Client: The target is a bacterial conjugal transfer protein: MKNDIDISALHTTPLGLDRIRRNLQLPGSADVVALCRGIVCDSTALIERKGKNWYITARQIKITVNAGSHTIITAKKSE

The starting nanobody, numbered sequentially, is: QWQLVESGGGLVQAGGSLRLSCTASGFGDNILFMGWYRQTAGNEREWVAFIFSSGNTNYADSVKGRFTISRDNAKNTVYLQMNSLKPEDTAVYYCATYVTTSSDPRFYWGQGTPVTVSS

Predicted structure:
């Protein structure tokens, strides 16, 4: 697990859910937060803090998390 | 060519148990997570349980405490142990895997295995 991110606190907004589902081509019932938790916990994850956000890259997916609120702002395919 | 091979479905009385299995091949080391969705007629596929390459598990609230997902690390095989089955668990259960590549991360789906829980 990564030291500075509280996995259990990760959450997103209704708009974040819709955005992430579209970006990652997920079915409408997909548990977006569970997917993002799995990526953050991936052993290959590179985690960087820039300003108020964490940026997590693993498995060709990039996740942006507000560090203070633990809100998943977005997730998208890398590159 | 990739394959997702499901087994273990069938007919069972309420309160009974079934164990589903799914083996993935042809995806290389690109599987991020594997698990199960289910679908009743006229509805979208519903998330059931997933296990990530990290070993973390996630369950839909409707199955927590009754279903357990596990993985055989050597064989890219996941198992869904379904206990205390209810008529509302009746559905076609689809093995699903989210596979990441450099160009197109997406879900891949099995053909489905029917589960019927009678009262």

Consultant: The structures and binding outcomes here are all predictions, with no measurements behind them.

Client: How does Pro105→Glu, in the binder's CDR3, affect the bound state?

Consultant: It is predicted to destabilise it. Pro105 rests against target Lys77 and hydrogen-bonds to it through the backbone. Glutamate might seem to suit lysine, but the variant has no reliable pose, perhaps because proline's rigidity shapes the loop. The starting design remains our reference.

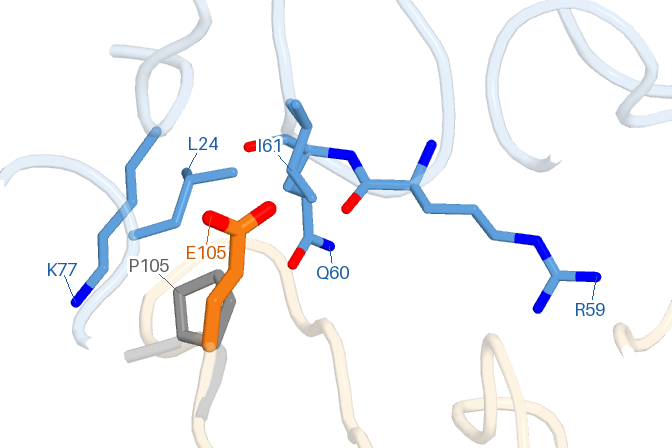
Pro105→Glu overlaid on the earlier pose near target Ile61 and Lys77, with the old side chain gray, the new orange and target residues blue. Dashes in these pictures mark polar contacts in a single prediction; the description keeps to bonds found in a majority of the models.

Client: Are Thr101→Val and Ser102→Phe, in CDR3, worth keeping?

Consultant: Not especially; predicted binding barely changes. Both positions lose backbone hydrogen bonds to target Gln60: valine only grazes it, and phenylalanine finds no lasting partner. Those bonds seem dispensable.

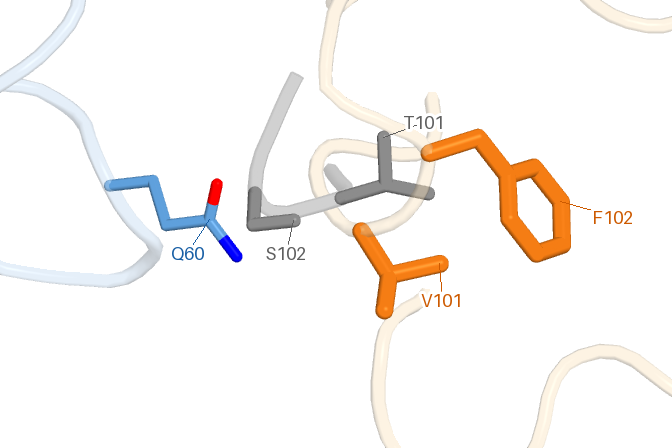
Thr101→Val and Ser102→Phe beside target Gln60.

Client: Is Phe52→Thr with Pro105→Glu an improvement or a regression?

Consultant: A predicted regression. In the reference, CDR2's Phe52 covers target Leu35 and Gly38, while Pro105 meets target Lys77. The variant cannot be placed confidently, and since Glu105 alone is already unfavourable, threonine's share is unknown.

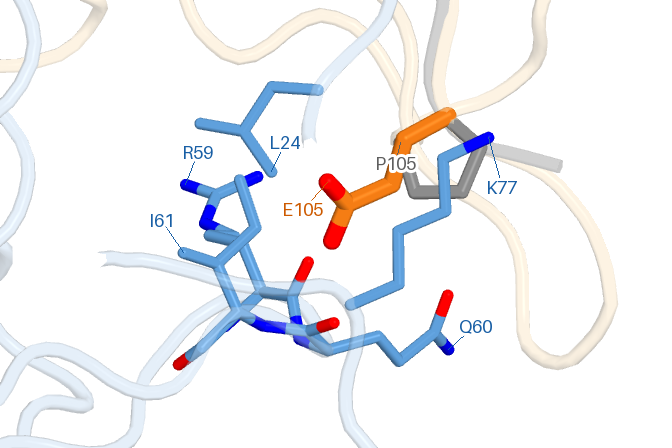
Pro105→Glu overlaid on the earlier pose near target Ile61 and Lys77.

Client: Would Leu32→Phe in CDR1 with Thr101→Leu be a gain or a loss?

Consultant: Neither, as modelled. Phe32 keeps leucine's contacts with target Ile39 and Arg59 and adds Leu35 and Gly38. However, Leu101 loses the bond to target Gln60, and binder Asn58 leaves target Ala34. These effects may cancel.

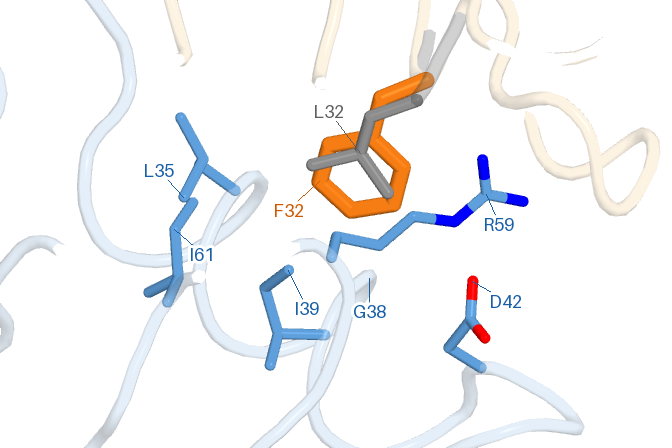
Leu32→Phe among target Leu35, Gly38, Ile39 and Arg59.

Client: What does Asn58→Ile, in CDR2, do to the bound state?

Consultant: It is predicted to stabilise it greatly, making this the new reference. Asparagine touches only target Ala34; isoleucine reaches Leu35 too, and probably suits this nonpolar helical patch better. Binder Tyr37, Phe50 and Pro105 also gain contacts, although Arg45 loses its bond to target Ser29.

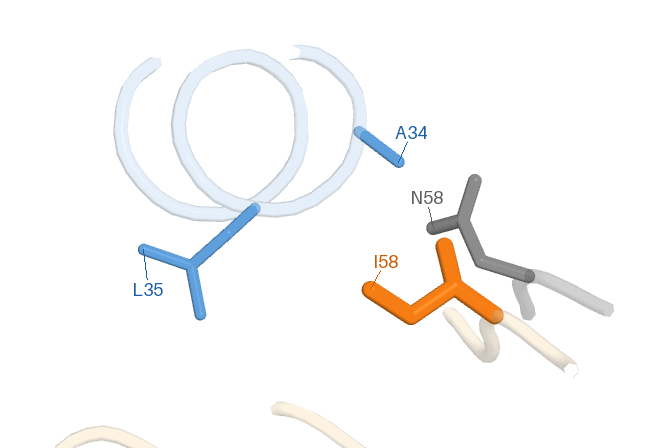
Asn58→Ile beside target Ala34 and Leu35.

Client: Would Ser53→Arg in CDR2 and Ser103→Gly in CDR3 be worth adopting?

Consultant: Yes, predicted binding improves, and both join the reference. Position 53 trades a hydrogen bond to target Asp42 for packing against target Arg59, despite their like charges. Previously unengaged, position 103 takes over from Ser102 in bonding to target Gln60. Binder Asp29 also gains a salt bridge to target Arg59. This variant cannot apportion the credit.

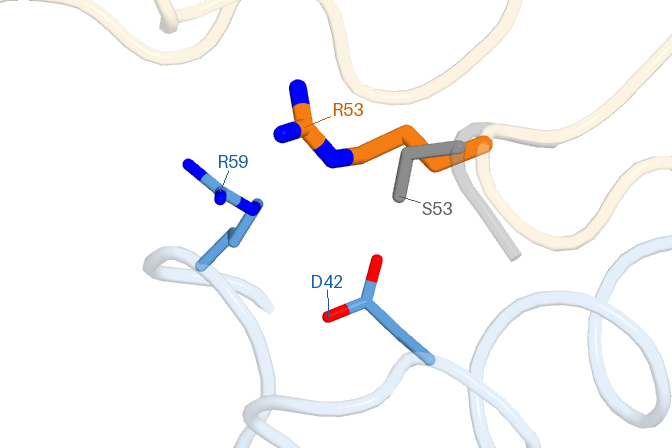
Ser53→Arg near target Asp42 and Arg59.

Client: Is Phe33→Pro with Gly103→Ser a step forward or back?

Consultant: A long step back in the predictions, with no dependable pose. In the reference, CDR1's Phe33 lies against target Leu35, and Gly103 bonds to target Gln60. Earlier designs tolerate Ser103, so suspicion falls on Pro33, though it is not isolated.

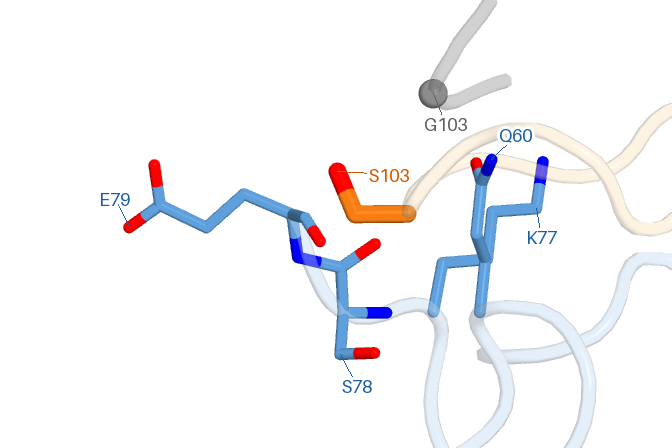
Gly103→Ser overlaid on the earlier pose near target Gln60 and Lys77.

Client: Is Phe33→Tyr with Pro105→Tyr a gain or a loss?

Consultant: A large predicted loss. Phe33 normally meets target Leu35, and Pro105 fits against target Gln60, Ile61 and Lys77. An added hydroxyl or a bulkier, freer loop could interfere, but without a trustworthy pose the cause stays open.

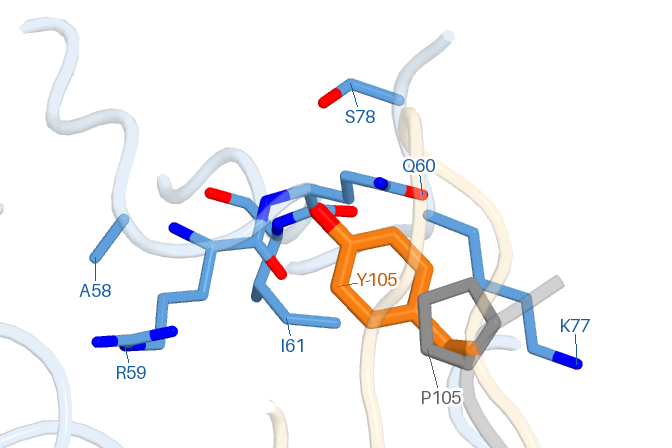
Pro105→Tyr overlaid on the earlier pose near target Gln60, Ile61 and Lys77.

Client: How would you characterise the impact of Thr100→Val, in CDR3?

Consultant: The modelled complex is strongly destabilised. Swapping hydroxyl for methyl moves the contact from target Arg59 to Ile61. Binder Asp29 and Gly103 lose their backbone bonds to target Arg59 and Gln60, respectively, apparently without enough compensation in this setting.

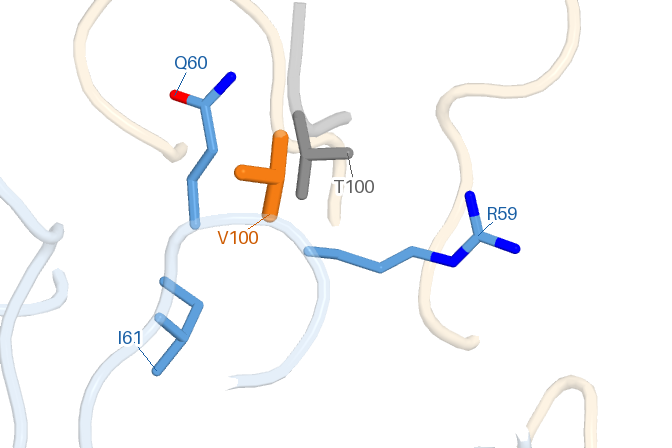
Thr100→Val near target Arg59, Gln60 and Ile61.

Client: Is Thr101→Ser worth keeping?

Consultant: Not especially; expected binding is about level. Threonine only brushes target Gln60, whereas serine makes a backbone hydrogen bond to it, which seems to add little.

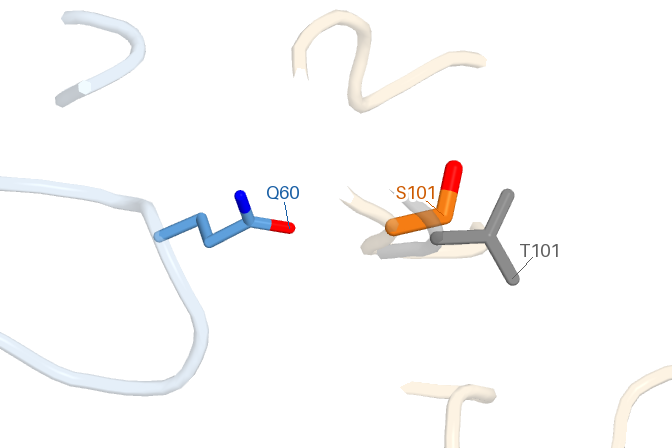
Thr101→Ser beside target Gln60.

Client: Is Ile58→Thr an improvement or a regression over the reference?

Consultant: A computed regression. Threonine leaves target Ala34 and Leu35 for Asp31, and binder Phe50 loses target Leu35 too. A new salt bridge from binder Arg53 to target Asp42 apparently cannot replace that hydrophobic packing.

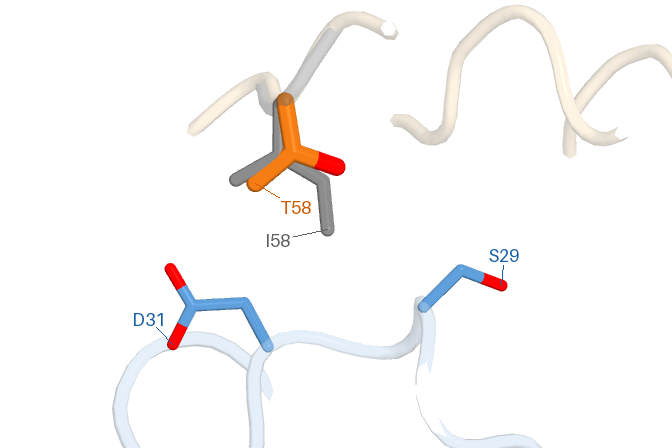
Ile58→Thr near target Ser29 and Asp31, with the old binder overlaid on the new pose.

Client: Would Ser54→Gly in CDR2 with Thr100→Val be a gain or a loss?

Consultant: A predicted gain, and both enter the reference. Ser54 has no stable partner, whereas Gly54's backbone bonds to target Asp42 and Ser43. The pose shifts, and Val100 touches target Ile61 and Lys77 as well as threonine's partner, Arg59. Since valine alone is unfavourable, glycine may permit a fit that accommodates it; glycine's effect alone is unknown.

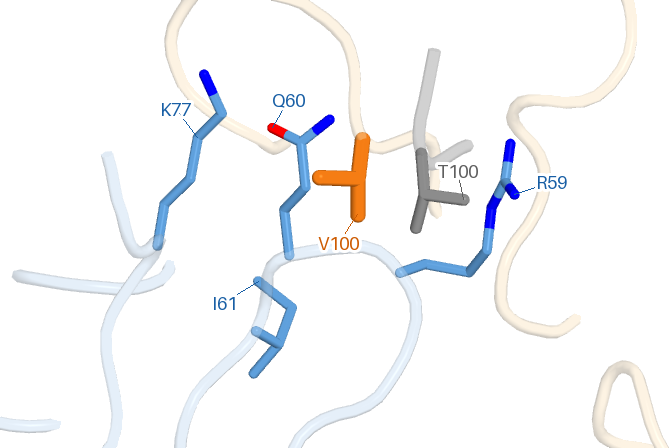
Thr100→Val among target Arg59, Ile61 and Lys77.

Client: How does the bound state respond to Phe33→Asn with Ile58→Tyr?

Consultant: It is sharply destabilised in the prediction, with no convincing pose. Both original residues cover target Leu35, and Ile58 also meets target Ala34. Asparagine may be too polar or tyrosine too large; their effects cannot be separated.

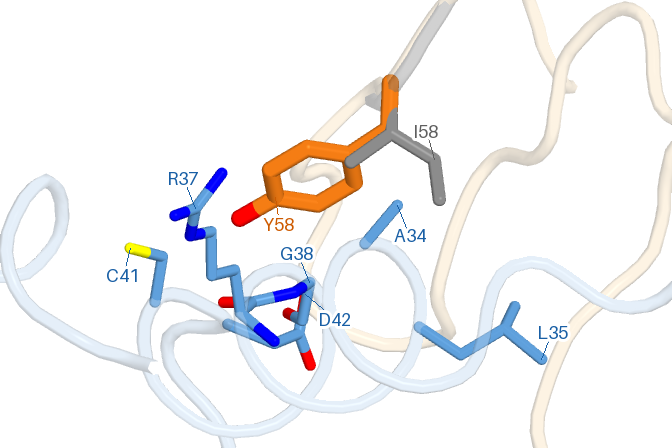
Ile58→Tyr overlaid on the earlier pose near target Ala34 and Leu35.

Client: Are Leu32→Ile and Pro105→Trp worth adopting?

Consultant: No, predicted binding declines steeply. Leu32 contacts target Ile39, Ala58, Arg59 and Ile61, of which isoleucine keeps only Arg59. Trp105 retains target Ile61 and Lys77 but loses Leu24, and the pose shifts. Either new shape could be a poor fit.

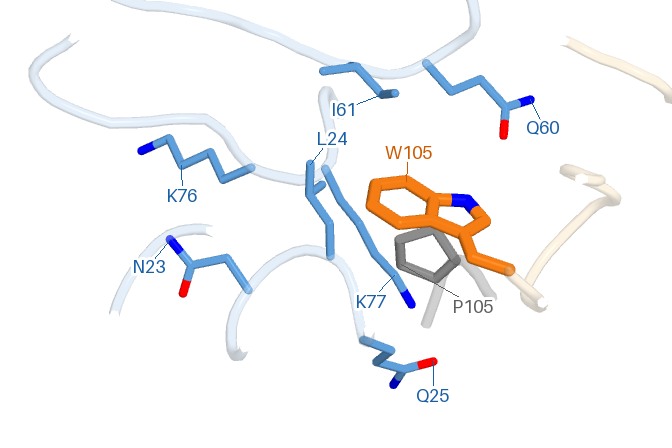
Pro105→Trp near target Leu24, Ile61 and Lys77.

Client: Does Arg53→Ser improve on the reference or fall behind it?

Consultant: It is predicted to fall behind. Arginine lies along target Thr44 and Arg59, which serine hardly reaches, and binder Phe107 loses target Leu26. The long side chain's packing seems to outweigh charge repulsion.

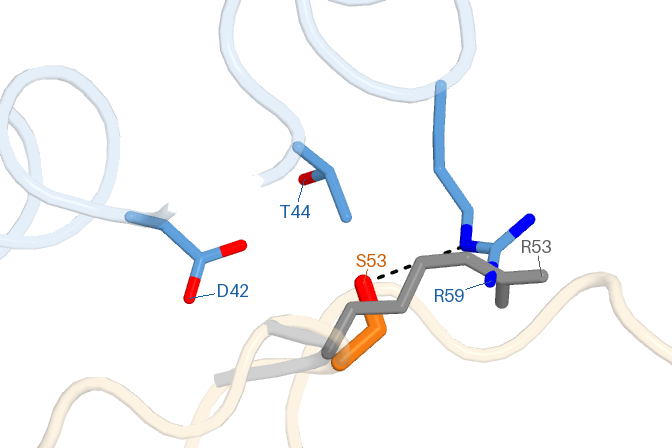
Arg53→Ser near target Asp42, Thr44 and Arg59.

Client: Is Pro105→Glu with Arg106→Asp a gain or a loss?

Consultant: A heavy computed loss, leaving the pose uncertain. Pro105 nestles against target Leu24, Ile61 and Lys77, while Arg106 only skims target Gln25. Two acidic residues may disturb CDR3 beside this partly nonpolar surface.

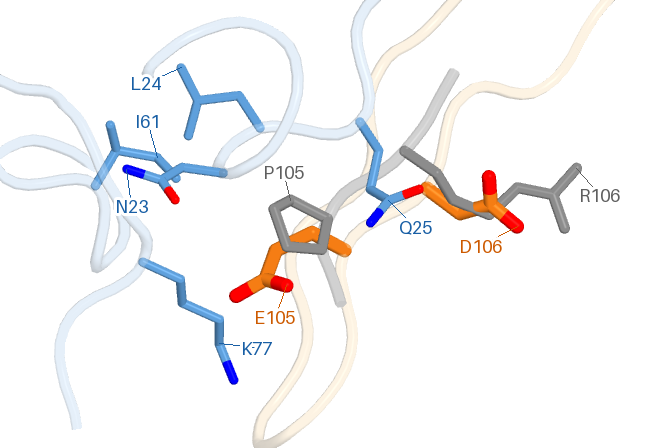
Pro105→Glu and Arg106→Asp overlaid on the earlier pose near target Leu24, Gln25 and Lys77.

Client: What is the impact of Leu32→Tyr?

Consultant: The predicted bound state is much less stable. Tyrosine keeps leucine's partners, so local contacts do not explain it. However, binder Phe52, Gly54 and Gly55 all lose their hold on target Asp42, suggesting that the larger side chain displaces CDR2.

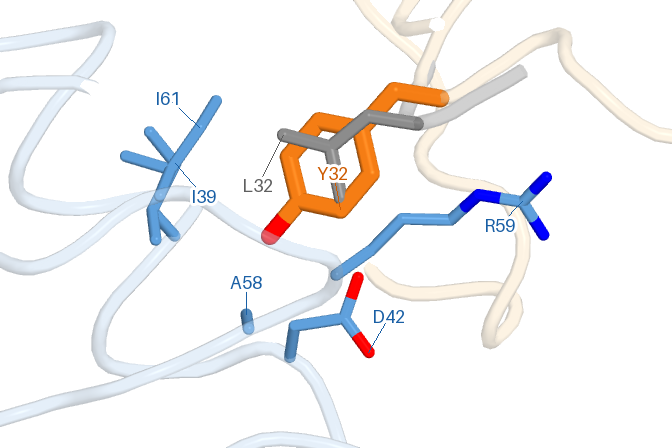
Leu32→Tyr among target Ile39, Asp42, Ala58, Arg59 and Ile61.

Client: Which design comes out best overall?

Consultant: The one carrying Ser53→Arg, Ser54→Gly, Asn58→Ile, Thr100→Val and Ser103→Gly. It is predicted to bind far better than the start, with a confidently modelled interface: QWQLVESGGGLVQAGGSLRLSCTASGFGDNILFMGWYRQTAGNEREWVAFIFRGGNTIYADSVKGRFTISRDNAKNTVYLQMNSLKPEDTAVYYCATYVVTSGDPRFYWGQGTPVTVSS

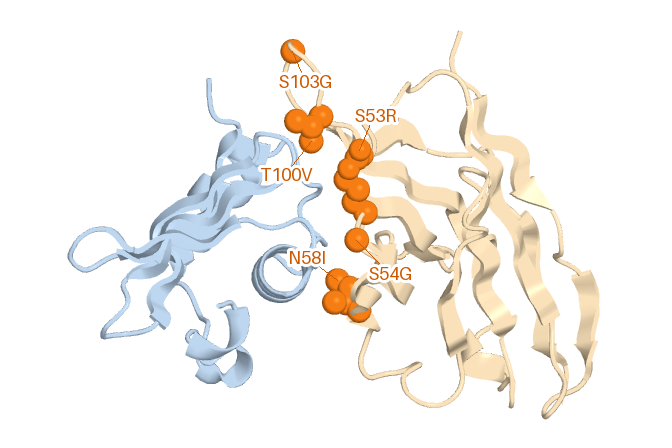
The final complex, with the target pale blue, the binder pale orange and side chains that differ from the start as orange spheres.

Client: What does this target want from a binder?

Consultant: The predictions favour hydrophobic cover for target Ala34 and Leu35, supplied by binder Ile58 alongside Phe33 and Phe50. They favour leucine at binder position 32, a long arginine at 53, and Gly54 paired with Val100, where CDR2's backbone meets target Asp42. In CDR3, Pro105 fits against target Leu24, Ile61 and Lys77, while binder Tyr98 and Phe107 cover target Leu26.

Binder position 101 appears tolerant. The predictions discourage small polar residues at 58, tyrosine at 32, and Val100 without Gly54. Every variant replacing Pro105 or Phe33 also fares worse, although Phe33 is never changed alone.